User: An isoleucine sits beside an arginine in a loop of my target, a DUF1508 domain-containing protein. What would a nanobody need to bind it?

Target: MPKFEVYLDRIGEYRFRLRARNGQIIAVSQGYKSKEGCMKGIESVKTNAPIARIVEIEEEHEEEAEAVT

Starting nanobody: QVQLVESGGGLVQAGGSLRLSCAASGSVSSIDIMGWYRQAPGKERELVAAIDTGSGNTYYADSVKGRFTISRDNAKNTVYLQMNSLKPEDTAVYYCAAHNELRDRDYWGQGTQVTVSS

Predicted structure:
């Protein structure tokens, strides 16, 4: 069963990650200063991901375009 | 793998300044937090300062607040620790560390010696 994991990072900020059924981390968040903010971030993913369009960005800087899987 | 290379350590008089650099290379795409730890002889390694590589949010140990500043350059793979108003108690080996969020894994540099004489 896929799941969102909420945790505290090394500097005390909240983060979430999405694990697929096979245990792979397939999406990660930035740090949030509050757990409430982190939880709202998860709800935003749940609301937006099913309807989001896929858009390829052509002029992204290489360092920022490194893949996350 | 991620490699971290520290530089900038050395011997300095109390009240002086040093700037440490840490360059990350290799599989750096998912590094979410970089920072500096230090370890003095006979003491445990302690987190000194850290920066969220996305937001730029920082953390400082109470013992260094107001004296040390962590920063990251636009290349996003190098962090700096500006150490001002140095005290003998800041003497330690300073280690750069980076966390890879997708692998949930920490990487460490070799360490650089900082010695503050009175």
């Amino acid at each position: 069963m896929p799941k969102f994991e909420v945790y505290l990072d090394r500097i005390g900020e909240y983060r979430f990650r999405l694990r697929a059924r096979n245990g792979q981390i397939i999406a990660v968040s930035q740090g949030y200063k509050s757990k409430e903010g982190c939880m709202k971030g998860i709800e935003s993913v749940k609301t937006n991901a099913p309807i989001a369009r896929i858009v390829e960005i052509e002029e992204e800087h290489e360092e920022e375009a490194e893949a996350v899987t | 793998q991620v490699q971290l290379v520290e530089s900038g350590g050395g011997l300095v008089q109390a009240g002086g300044s040093l700037r440490l650099s840490c360059a990350a290379s290799g599989s750096v795409s998912s590094i979410d937090i970089m920072g500096w730890y230090r370890q003095a002889p006979g003491k445990e390694r302690e987190l000194v300062a850290a920066i969220d590589t996305g937001s730029g949010n920082t953390y400082y140990a109470d013992s260094v607040k107001g004296r040390f500043t962590i920063s990251r350059d636009n290349a996003k793979n190098t962090v700096y620790l500006q150490m001002n108003s140095l005290k003998p108690e800041d003497t330690a080996v300073y280690y750069c560390a980076a966390h890879n969020e997708l692998r949930d894994r920490d990487y460490w540099g070799q360490g650089t010696q900082v010695t503050v004489s009175s």

Model: We can take the edits in turn, comparing each variant with the working design, the best one so far. The structures and binding effects discussed here all come from prediction rather than measurement. Numbering runs sequentially along each chain, without an antibody scheme.

User: What does S55N do in the nanobody's CDR2?

Model: S55 has no dependable contacts, because the starting design has no reliably predicted pose. The variant ranks lower. Its placement is also uncertain, so no structural reason can be given.

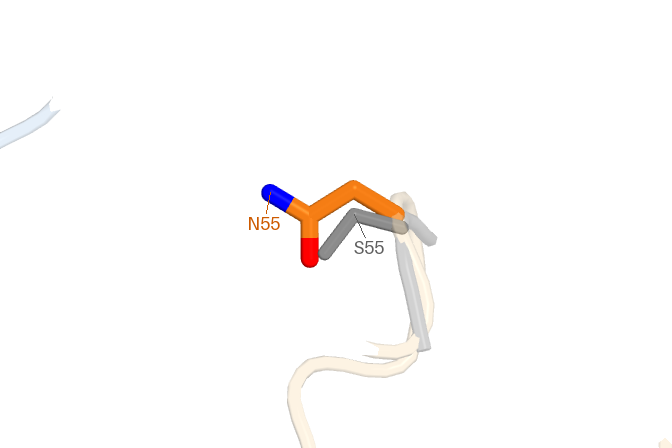
S55N, with the old binder overlaid on the new pose, the old side chain gray and the new one orange; target residues, blue in these close-ups, are too distant to appear. The close-ups each come from a single predicted structure, whose polar contacts are dashed; some don't hold up in repeat predictions, and the text doesn't count them.

User: And D106Y, in CDR3?

Model: D106 has no known partner in the starting design. Trading its charge for an aromatic ring is predicted to be harmful, and the pose remains unsettled.

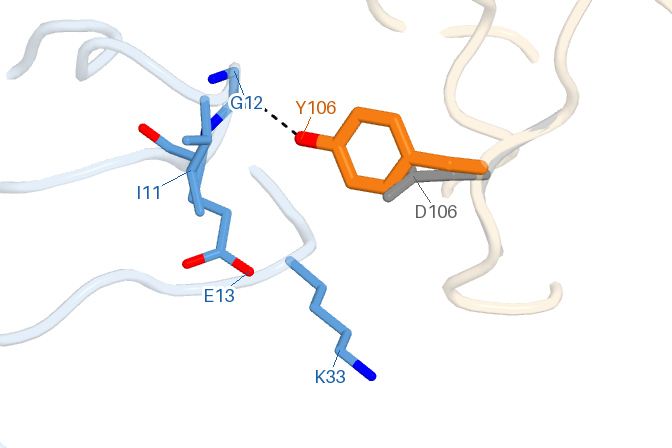
D106Y, with the old binder overlaid on the new pose and target I11, G12, E13 and K33 drawn.

User: What about the same swap nearby, D104Y?

Model: The contacts of D104 are equally unclear. This variant scores below the working design and offers no trustworthy interface to interpret.

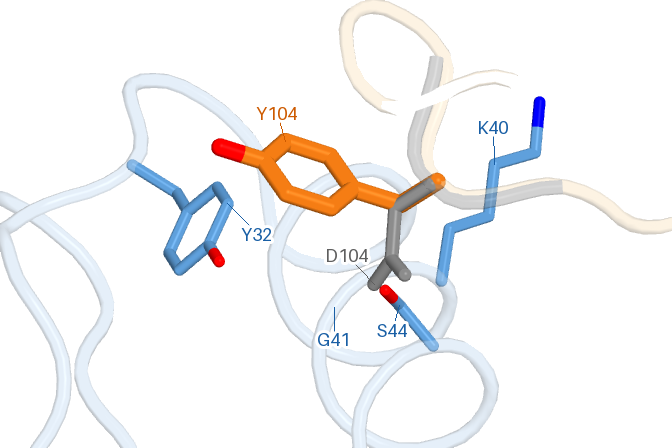
D104Y, with the old binder overlaid on the new pose and target Y32, K40, G41 and S44 drawn.

User: Suppose E101R reverses a charge in CDR3?

Model: E101 cannot yet be paired with any target residue. The predicted effect is negative, though without a firm pose it cannot be blamed on repulsion.

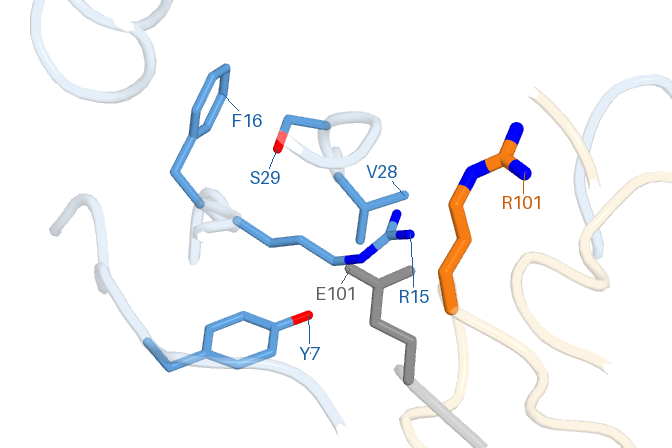
E101R, shown with target Y7, R15, F16, V28 and S29.

User: How does I33L fare in CDR1?

Model: What I33 touches is unresolved. Leucine underperforms in silico. It is the same size with different branching, but the model is too uncertain to show whether shape matters.

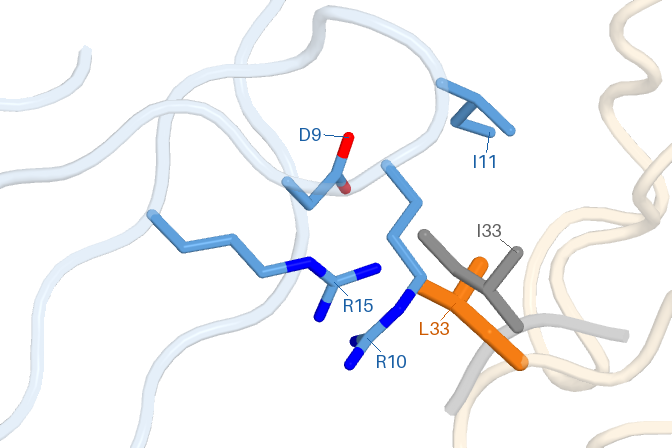
I33L, shown with target D9, R10, I11 and R15.

User: And I33V?

Model: This shortens the same unplaced isoleucine by one carbon. The variant ranks lower, again with no clear docking position, so I33 stays.

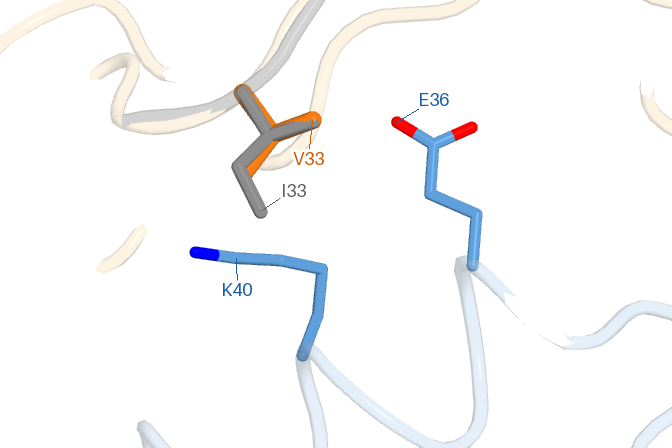
I33V, with the old binder overlaid on the new pose and target E36 and K40 drawn.

User: What if E101T simply removes that CDR3 charge?

Model: The glutamate still has no assignable contacts. Threonine scores below it and leaves the pose in doubt. Neither replacement matches glutamate, for reasons the structures cannot supply.

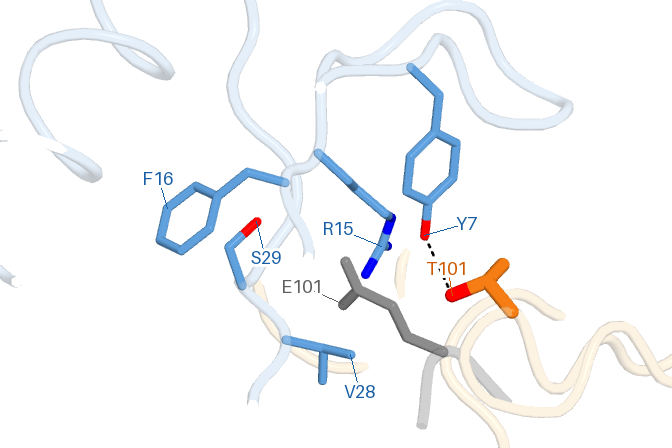
E101T, shown with target Y7, R15, F16, V28 and S29.

User: What happens with A50G, at the start of CDR2?

Model: A50 has no established partner either. Removing its methyl group is predicted to be helpful, and the complex now has a credible pose, with G50 just grazing target I11. One possible reason is that glycine leaves room for that bulky hydrophobic side chain. A50G enters the working design.

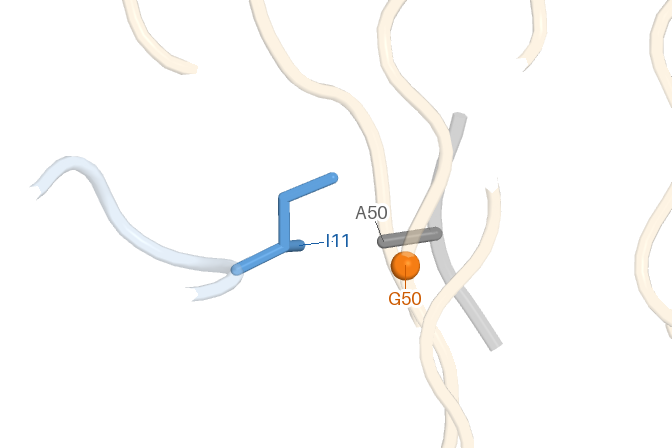
A50G, shown with target I11.

User: What about L102E in CDR3?

Model: In the working design, L102 rests against V28 on a target strand. The variant ranks far lower, and the pose becomes unreliable. A charged carboxylate is probably a poor substitute for leucine against a nonpolar surface, where it would shed water without gaining a partner.

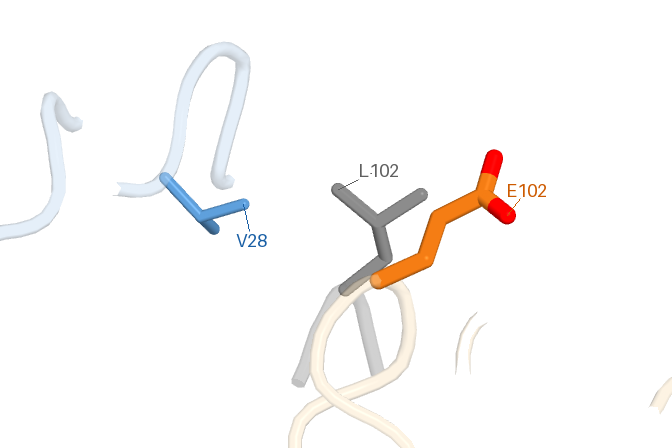
L102E, with the variant overlaid on the earlier design's pose and target V28 drawn.

User: And D106W?

Model: D106 now forms a salt bridge with R10 in the target loop. The predicted effect is strongly negative, with no dependable pose remaining. Tryptophan cannot pair charges with arginine, and its bulk may also interfere. Tyrosine's earlier showing fits a preference for aspartate here.

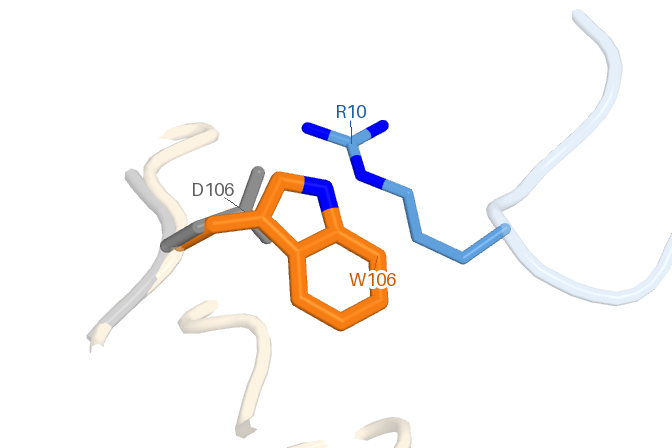
D106W, with the variant overlaid on the earlier design's pose and target R10 drawn.

User: Does lengthening a CDR2 amide with N57Q matter?

Model: N57 makes a hydrogen bond to target E13. The edit is predicted to be harmless, ranking about level with the working design. Q57 lies against E13 instead of hydrogen bonding, so one contact may compensate for the other. N57 is kept.

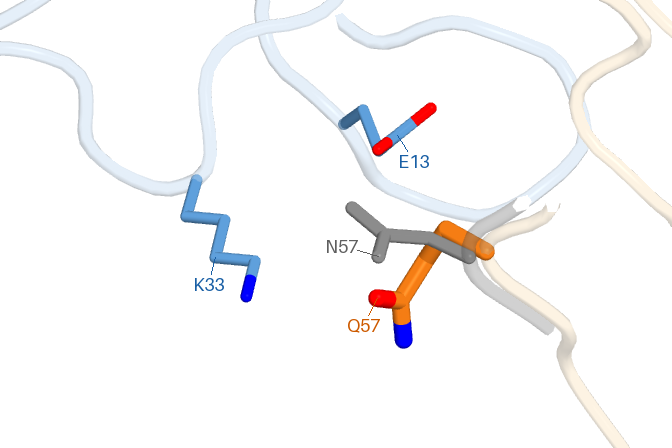
N57Q, shown with target E13 and K33.

User: What does S55N do now that G50 is present?

Model: Here S55 only brushes target E13. This time the variant outperforms the working design in silico. N55 hydrogen bonds to E13, plausibly because its amide reaches farther than the serine hydroxyl. The same edit ranked lower in the starting design, which suggests that it pays only once the binder is positioned. S55N is carried forward.

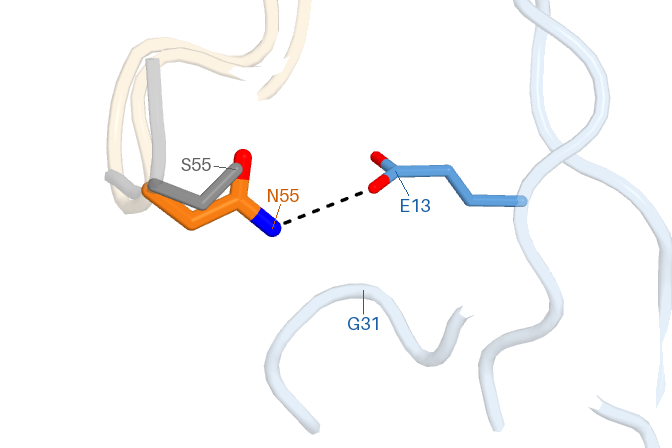
S55N, shown with target E13 and G31.

User: What about H99R in CDR3?

Model: H99 packs against target R10. The variant scores far above the working design, and H99R is adopted. R99 still lies against R10, although it brings positive charge close to target R10 and R17.

Contacts shift elsewhere too. Binder N55 gains a hydrogen bond to the backbone of target G31, and binder E101 packs and hydrogen bonds with target Y7. Meanwhile E101 loses its salt bridge to target R15, binder D32 stops packing on R15, and binder I33 leaves R10. Arginines can stack despite their charge, and the longer side chain may reseat the binder, but the local contacts alone do not explain so large a gain.

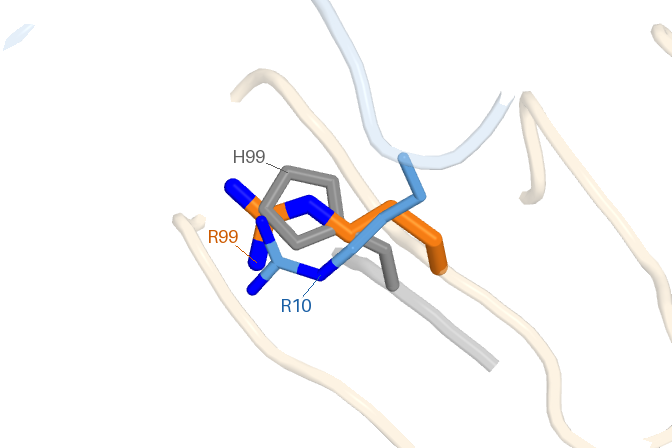
H99R, shown with target R10.

User: And I51L, in CDR2?

Model: I51 has only marginal contact with target I11. The predicted effect is neutral. Leucine is just as peripheral, which probably explains why branching matters little here. The working design keeps I51.

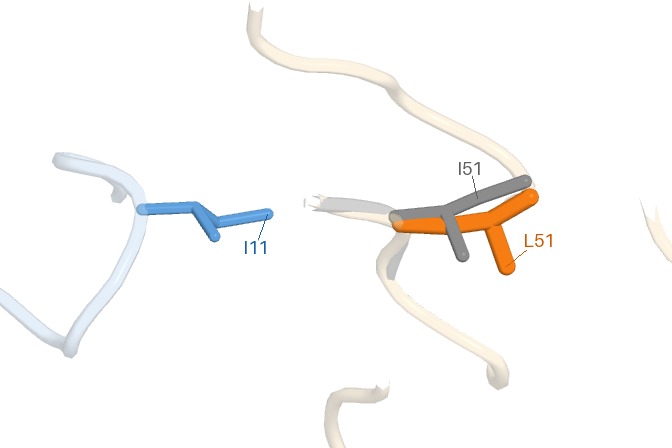
I51L, shown with target I11.

User: What if R99T takes away that positive charge?

Model: R99 lies against target R10, with like charges nearby. Threonine underperforms in silico and scarcely reaches R10. Relieving the repulsion apparently does not make up for lost packing. Since histidine also packs there yet trails arginine, length or shape may matter beyond simply making contact. R99 stays.

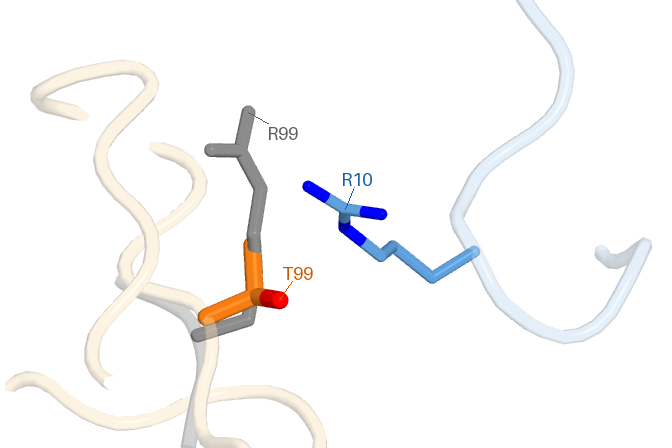
R99T, shown with target R10.

User: How does N55Y compare?

Model: N55 hydrogen bonds to target E13 and the G31 backbone. The variant ranks lower. Y55 makes neither bond and only skims G31. Nearby, binder N57 gains packing on E13, while binder D52 loses that packing and moves away from the like charge of target D9. The ring seems unable to place a polar group where the amide does, so N55 remains.

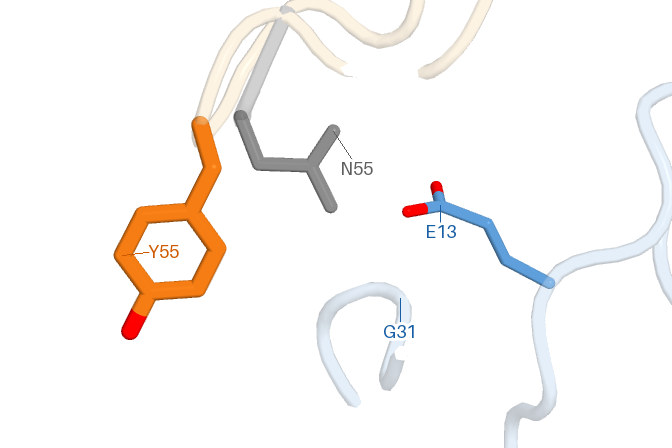
N55Y, shown with target E13 and G31.

User: Which design comes out best overall?

Model: The one carrying A50G, S55N and H99R. It ranks far above the start and has a confidently predicted interface, although whether it really binds is unknown.

Final nanobody: QVQLVESGGGLVQAGGSLRLSCAASGSVSSIDIMGWYRQAPGKERELVAGIDTGNGNTYYADSVKGRFTISRDNAKNTVYLQMNSLKPEDTAVYYCAARNELRDRDYWGQGTQVTVSS

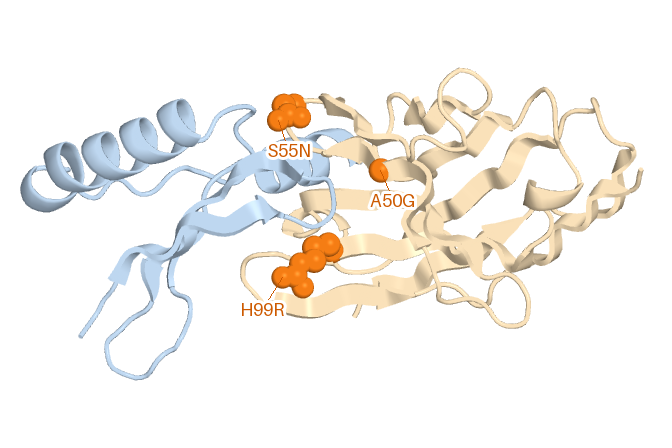
The whole final complex, with the target pale blue, the binder pale orange and side chains that differ from the start as orange spheres.

User: So what does this target want from a binder?

Model: The predictions favor a nonpolar cradle for target I11, formed by binder I33, Y59 and framework L47, with glycine rather than alanine at position 50. They also favor a hydrophobic side chain at binder position 102, where leucine covers target I25, A27 and V28.

At target R10, they favor the long R99 for packing and the acidic D106 for a salt bridge. At target E13, they favor binder amides: N55, which also reaches the G31 backbone, and either asparagine or glutamine at 57. Binder D32 and D52 pair with target R15, though neither is tested by an edit. Binder E101 engages target Y7, but its replacements, like those of I33, are tested only before a pose emerges.

The predictions argue against an acid at binder position 102, aromatic rings at 55 or 106, and a short side chain such as threonine at 99. They tolerate some like charges in close quarters, so removing one is not expected to help if the packing goes with it.